Student: How does the starting nanobody sit on its target, a bacterial toxin?

Toxin: MSRVRFTPEARTDLHDIWDYIARDTVDSASRFTDTIEEKCRLLGASPEMGRGRPELAPDLRSFPVGNYVIFYRPVRGGVEVVRVLSAARDIPSLF

Nanobody: EVQLLESGGGLVQPGGSLRLSCAASGRLFNLLAMAWFRQAPGKERELVSEIFSGGMKLYADSVKGRFTISRDNSKNTLYLQMNSLKPEDTAVYYCNANILEGGRSRDYWGQGTLVTVSS

Predicted complex (target, then binder):
Amino acid sequence: MSRVRFTPEARTDLHDIWDYIARDTVDSASRFTDTIEEKCRLLGASPEMGRGRPELAPDLRSFPVGNYVIFYRPVRGGVEVVRVLSAARDIPSLF
Amino acid sequence: EVQLLESGGGLVQPGGSLRLSCAASGRLFNLLAMAWFRQAPGKERELVSEIFSGGMKLYADSVKGRFTISRDNSKNTLYLQMNSLKPEDTAVYYCNANILEGGRSRDYWGQGTLVTVSS
């Protein structure tokens, strides 16, 4: 089984995104969480699916999901999800 | 399989504007992102701006507020609007497409278009 870990910042990112979406509907927020979890499992099994981001941080990779981008790094046996960010953020300043 | 052709480079004075275009052809299935990179003489190639498949945009700090990336999906064309150009923007600008193929991301590159900012 591939390992998926989340940094404290990534957990906060997910909670904030869920809260934002849930203001419209809880069902949409839950579908978002399910989709992100599924993509994270896929990335854990195949870390090369995302693009390398050496310009932002060593070993960092990114994978887009809808209007969001999962930023992660490969770790032994899987991935560590570093951030989950939307298009409204100034992404380079966050790394 | 993917072909990228840049255009719109040239000589421009400081403070001027230029718009780069990149026509993409071939198989664009599973596109993750398109981007502009640049390489100045004696320097490494660096990311200028990127637009992810979902529409999120990323800019290098050195170009924020001056450059705007956009994409016309109906024409498979990537654009870079460059305003308030400076001599340090002088470089060859490369179009890039990042695609998921065979379970890994893969980069395709254009030939580049030269931008010279000089008095």

Tutor: Numbering sequentially along each chain, the nanobody's Glu50, Asn96, Asn98 and Asp107 surround toxin Arg51, while CDR3 runs along toxin Glu48 to Gly50. CDR1 and CDR2 cover a largely hydrophobic surface including toxin Phe63, Pro64, Val69 and Ile91. All structures and binding outcomes here are computer predictions, not measurements.

Student: The first candidate changes Leu31 to Ser and Ser105 to Ala. Leu31, in CDR1, has no steady contact; Ser105, in CDR3, hydrogen-bonds to the toxin backbone at Glu48 and Gly50. Is it a poorer predicted binder?

Tutor: Yes, far poorer, with no reliable pose. Losing the serine hydroxyl may matter, but the edits can't be separated.

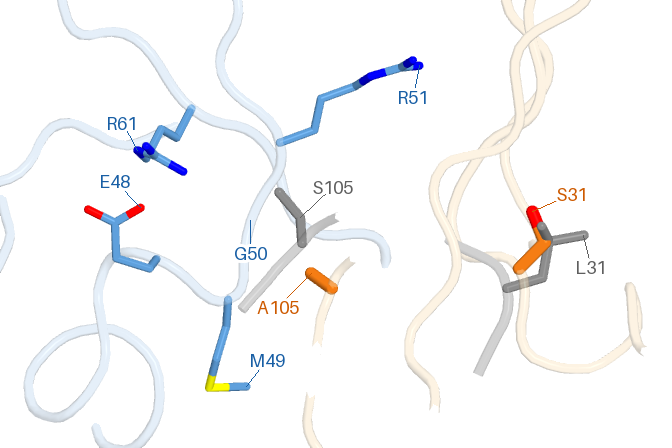
Ser105 to Ala and Leu31 to Ser on the earlier pose near toxin Glu48 to Arg51, with old side chains gray, new ones orange and toxin residues blue. Only one of the repeated predictions is pictured each time, with dashes for its possible hydrogen bonds; some don't hold up in repeat predictions, and the text doesn't count them.

Student: What verdict on Leu32 to Phe with Tyr59 to Trp? Leu32 rests against toxin Phe63 and Pro64; Tyr59, in CDR2, grazes Pro92.

Tutor: Unfavourable; predicted binding drops sharply, and placement becomes uncertain. Either larger ring might crowd the interface.

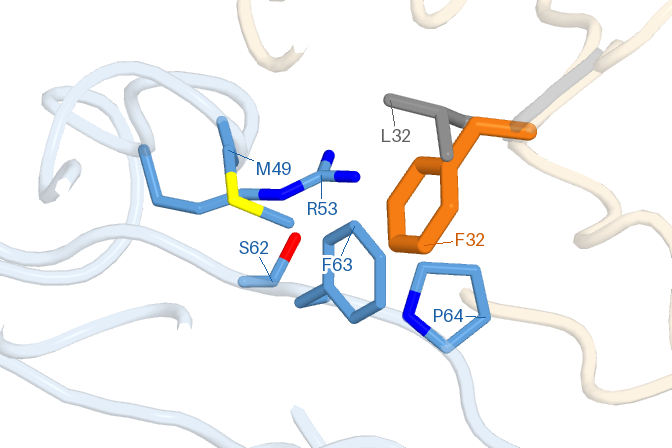
Leu32 to Phe on the earlier pose, near toxin Phe63 and Pro64.

Student: Suppose Tyr59 to Trp comes with Leu100 to Tyr, where the CDR3 leucine touches toxin Met49 and Phe63. A weaker or stronger partner?

Tutor: Weaker, the model suggests, without a dependable pose. Tyrosine may suit that greasy patch less, though Trp59 could also be responsible.

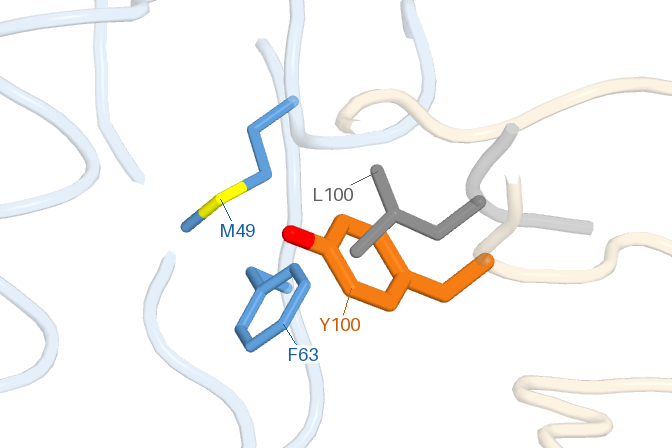
Leu100 to Tyr beside toxin Met49 and Phe63.

Student: Any benefit from Asn98 to Ile and Arg104 to Leu? These CDR3 residues lie against toxin Arg51 and Glu48, respectively.

Tutor: None; they are a large predicted liability, leaving no settled pose. Both put hydrocarbon beside a charge, probably a poor match.

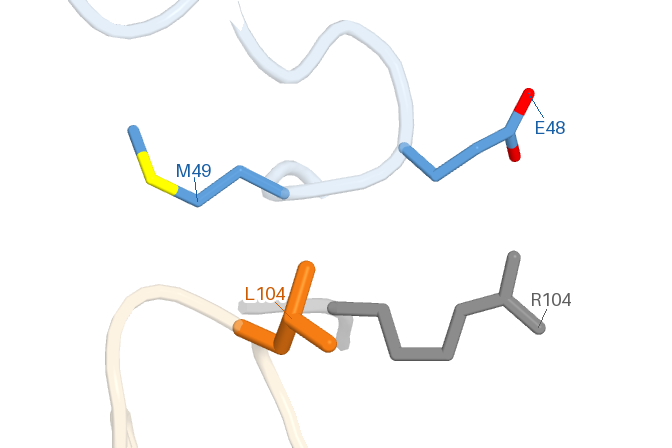
Arg104 to Leu near toxin Glu48 and Met49.

Student: In CDR2, Phe52 contacts toxin Arg53, Pro64 and Val69, and Gly54 skims Gly66 and Asn67. Do Phe52 to Trp and Gly54 to Thr make a poorer binder?

Tutor: Yes, much poorer in the prediction, with no clear placement. Tryptophan may overfill the space phenylalanine occupies, though threonine's part is unknown.

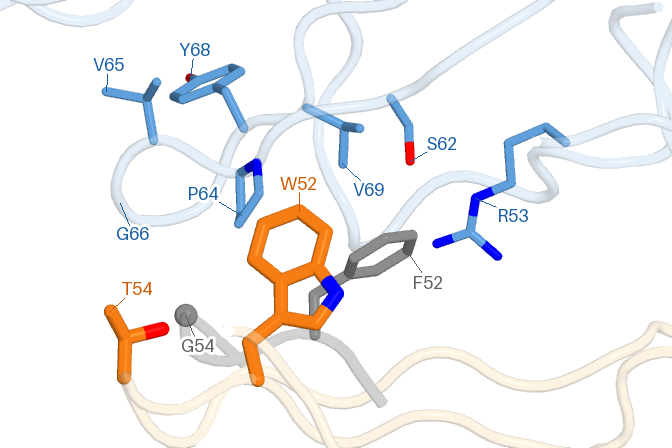
Phe52 to Trp and Gly54 to Thr near toxin Arg53, Pro64 and Val69.

Student: Your verdict on Leu58 to Phe with Ser105 to Arg? Leu58, in CDR2, covers toxin Ile91 and Pro92; Ser105 holds the Glu48 and Gly50 backbone.

Tutor: Unfavourable; modelled binding falls, and the nanobody moves. Phe58 now meets toxin Phe6, Pro8 and Arg11, while Arg105 hydrogen-bonds to His15 and salt-bridges to Asp19. The bulkier residues may not fit the original site.

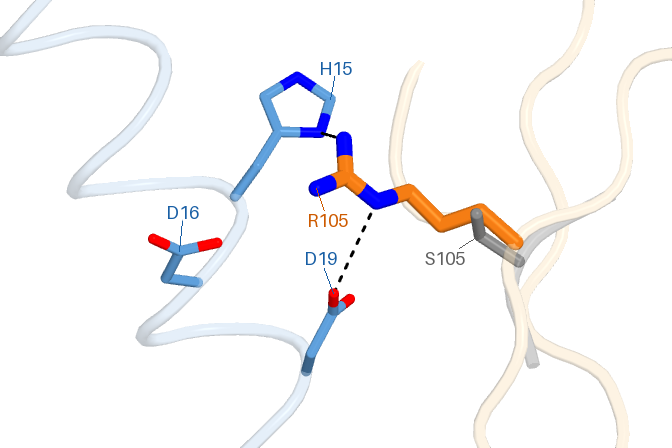
Ser105 to Arg near toxin His15 and Asp19, with the old binder laid onto the new pose.

Student: Take Met56 to Ile with Asn98 to Trp. Met56, in CDR2, nestles among toxin Val69, Ser86, Ala87 and Ile91; Asn98 touches Arg51. Weaker or stronger?

Tutor: Far weaker, as computed, with no trustworthy pose. Branched isoleucine may fit worse than flexible methionine, or tryptophan may crowd toxin Arg51.

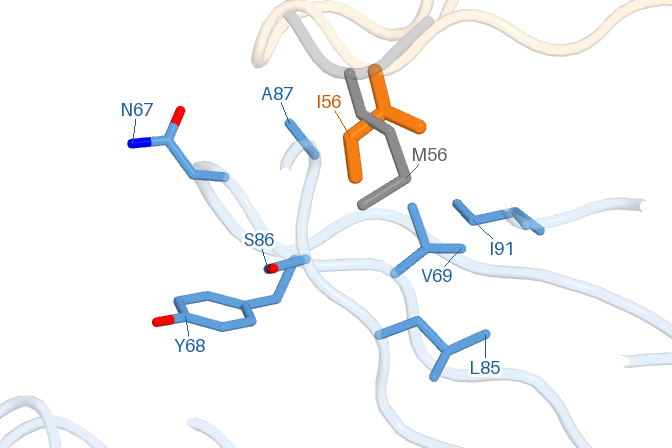
Met56 to Ile among toxin Val69, Ser86, Ala87 and Ile91.

Student: Any gain from Ala35 to Gly and Asn96 to His? Ala35, in CDR1, brushes toxin Arg51, and Asn96, in CDR3, hydrogen-bonds to it.

Tutor: No, a large predicted loss, with the pose unresolved. Histidine may miss that hydrogen bond, or glycine may loosen the fold.

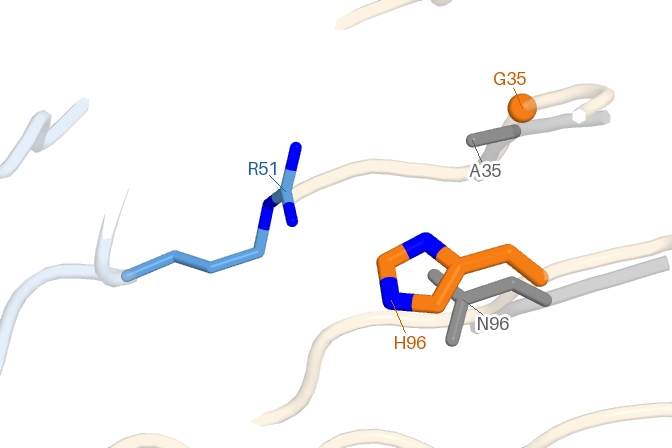
Asn96 to His and Ala35 to Gly beside toxin Arg51.

Student: Phe52 to Gln replaces the ring against toxin Arg53, Pro64 and Val69, and Ser105 to Arg replaces the serine bonded to Glu48 and Gly50. Together, a poorer binder?

Tutor: Yes, predicted to be far poorer, with no convincing placement. Glutamine probably covers hydrophobic surface less well, but Arg105 clouds the comparison.

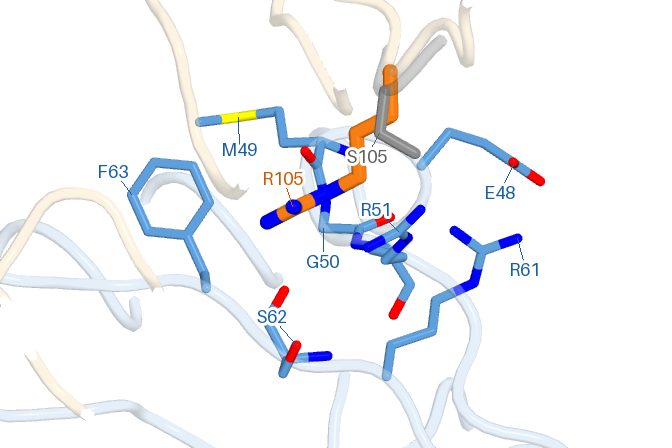
Ser105 to Arg on the earlier pose, near toxin Glu48 to Arg51.

Student: How would you judge Gly54 to Leu with Asn98 to Trp? The glycine just reaches toxin Gly66 and Asn67; the asparagine lies against Arg51.

Tutor: Unfavourable; expected binding falls steeply, and no firm pose emerges. Every replacement of Asn98 so far accompanies a loss, hinting that small and polar suits it.

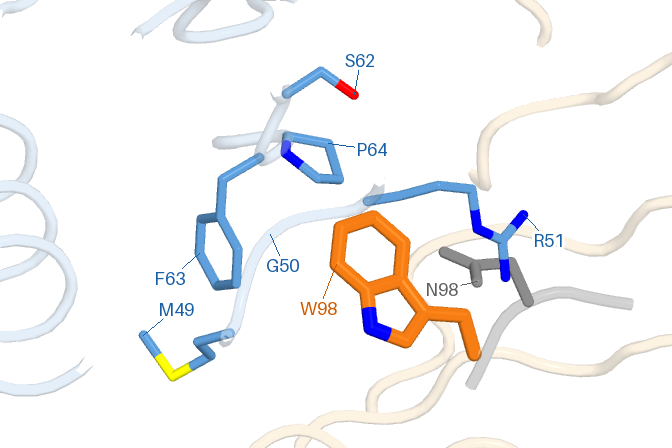
Asn98 to Trp near toxin Arg51 and Phe63.

Student: Now Ala33 to Ser in CDR1 and Ser53 to Val in CDR2. The originals lightly touch toxin Arg51 and Pro64, respectively. Weaker or stronger?

Tutor: Stronger, by prediction, so this becomes the best design so far. Ser33 still only grazes toxin Arg51, but Val53 packs against Pro64, and Met56 gains Leu85. Valine against the nonpolar proline ring plausibly helps, though neither edit is isolated.

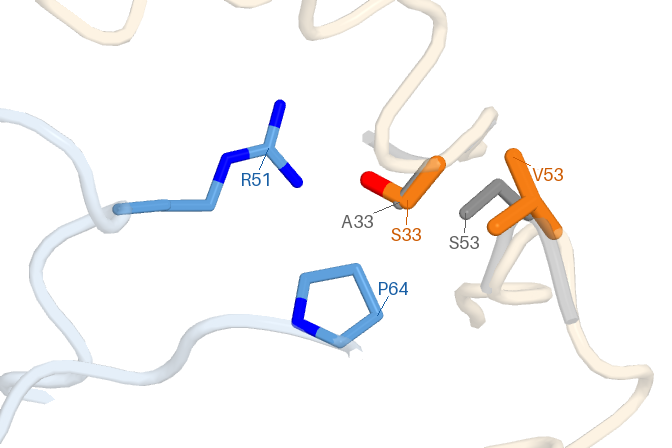
Ser53 to Val and Ala33 to Ser near toxin Pro64 and Arg51.

Student: On that design, any benefit from Leu32 to Ile with Ser105 to Ala? Leu32 contacts toxin Phe63 and Pro64; Ser105 bonds to Glu48 and Gly50.

Tutor: None; predicted binding suffers badly, and the pose is uncertain. Losing the hydroxyl is again a suspect.

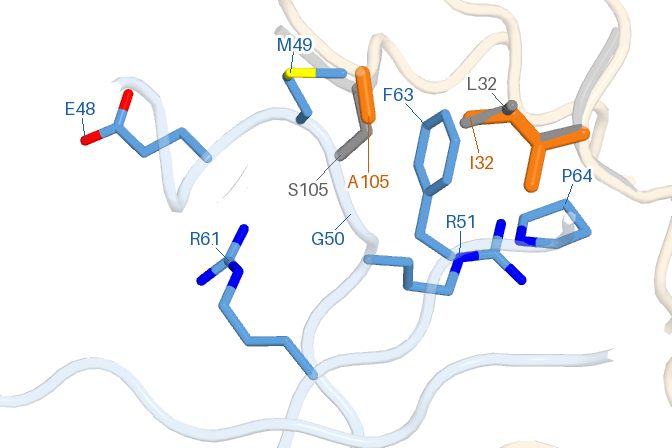
Ser105 to Ala and Leu32 to Ile on the earlier pose, near toxin Gly50, Phe63 and Pro64.

Student: Pair Leu32 to Ile with Gly54 to Glu instead, changing the leucine on toxin Phe63 and Pro64 and the glycine skirting Gly66 and Asn67. A poorer binder?

Tutor: No, a better predicted binder, and both edits join the best design so far. Ile32 keeps only toxin Pro64, and Glu54 has no steady partner. Nanobody Phe37 gains toxin Glu55, Val53 loses Pro64, and Met56 trades Leu85 and Ser86 for Asn67 and Tyr68. These contacts don't clearly explain the gain, but Ile32 is evidently tolerated, pointing toward Ala105 in the previous loss.

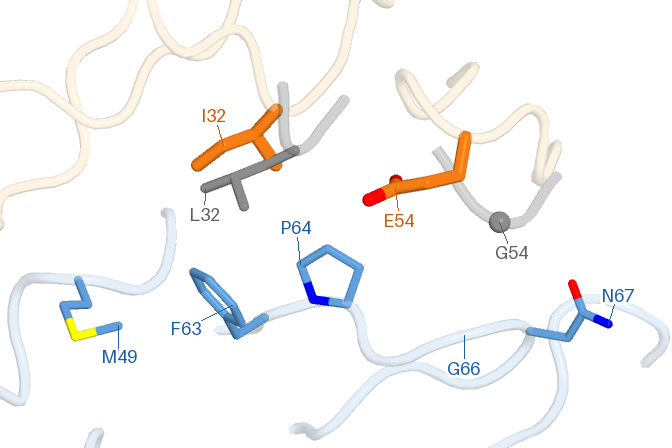
Leu32 to Ile and Gly54 to Glu near toxin Phe63, Pro64, Gly66 and Asn67.

Student: What verdict on Ser33 to Gly with Lys57 to Arg, in CDR2? The originals only brush toxin Arg51 and Ala87, respectively.

Tutor: Unfavourable; computed binding declines. Arg57 still grazes toxin Ala87, Gly33 has no steady contact, and Ser105 stops packing against Arg51. Support around Arg51 may have loosened.

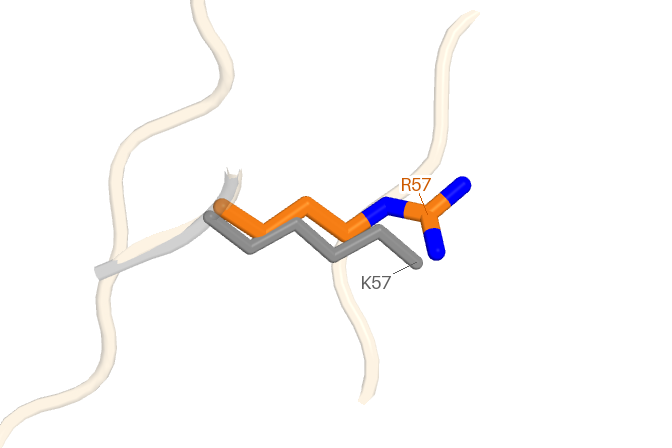
Lys57 to Arg, with no toxin residue close enough to draw.

Student: Consider Gly103 to Leu with Ser105 to Ala, both in CDR3. Gly103 skims toxin Glu48 and Met49; Ser105 bonds to Glu48 and now rests against Gly50 and Arg51. Weaker or stronger?

Tutor: Much weaker, the model indicates. Leu103 packs against toxin Ser46 and Met49 and forms a backbone hydrogen bond with Met49. Ala105 keeps the Glu48 backbone bond but loses Gly50 and Arg51, suggesting that serine's side chain matters.

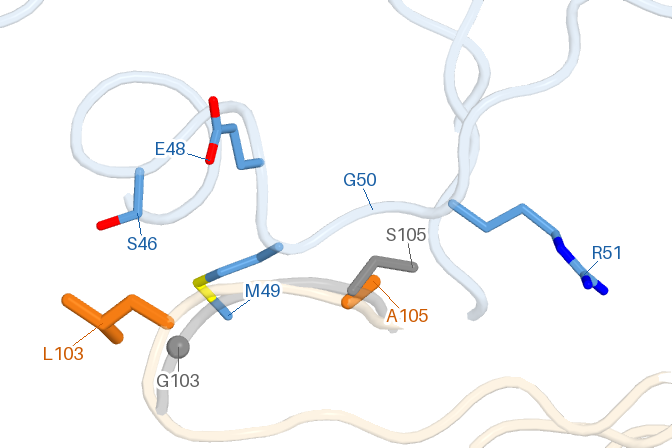
Ser105 to Ala and Gly103 to Leu near toxin Ser46 and Glu48 to Arg51.

Student: Any benefit from Ser33 to Asp with Met56 to Gly? Ser33 grazes toxin Arg51; Met56 lies against Asn67, Tyr68, Val69 and Ala87.

Tutor: None; it is a large predicted setback. Asp33 salt-bridges to toxin Arg51, Gly56's backbone hydrogen-bonds to Asn67, and Glu54 bonds to the Gly66 backbone. But methionine's packing disappears, and Phe37 loses toxin Arg51. The new polar contacts probably cannot repay that.

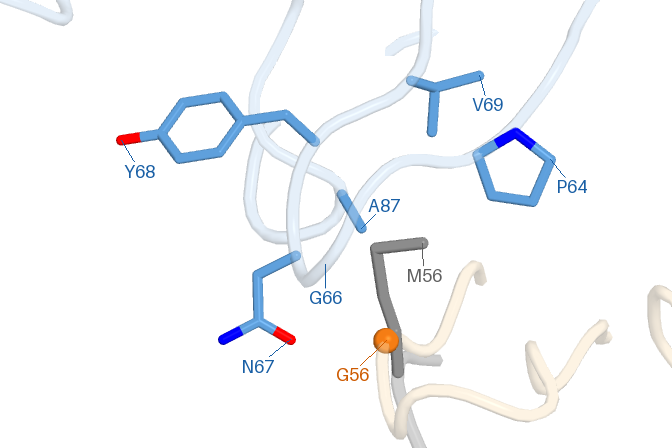
Met56 to Gly near toxin Asn67, Tyr68, Val69 and Ala87.

Student: Which design is best overall?

Tutor: The one carrying Leu32 to Ile, Ala33 to Ser, Ser53 to Val and Gly54 to Glu. It is predicted to bind far better than the start, with a confidently modelled interface.

Its sequence: EVQLLESGGGLVQPGGSLRLSCAASGRLFNLISMAWFRQAPGKERELVSEIFVEGMKLYADSVKGRFTISRDNSKNTLYLQMNSLKPEDTAVYYCNANILEGGRSRDYWGQGTLVTVSS

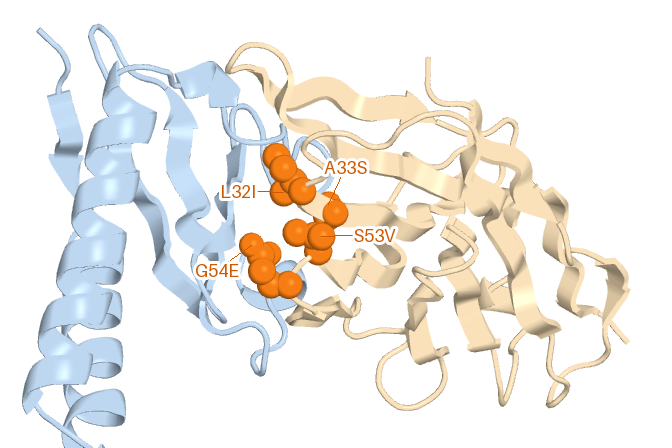
The final complex, toxin pale blue and nanobody pale orange, with changed side chains as orange spheres.

Student: So what does this toxin want from a binder?

Tutor: The predictions favor acidic and small polar residues around toxin Arg51: Glu50 and Asp107 for salt bridges, with Asn96 and Asn98 alongside. They favor Ser105 against the toxin's Glu48 to Arg51 stretch, and Arg104 pairing with Glu48.

Elsewhere they favor moderately sized hydrophobic side chains: Ile32 and Phe52 on toxin Pro64, Met56 on Tyr68 and Val69, Leu58 on Ala87 and Ile91, and Leu100 on Met49. The gains come from edits to mostly peripheral positions.

Since edits always come in pairs, individual blame remains an inference. Still, the predictions discourage replacing Ser105, Asn98 or Phe52, forcing larger rings into the interface, and trading Met56's packing for extra polar contacts.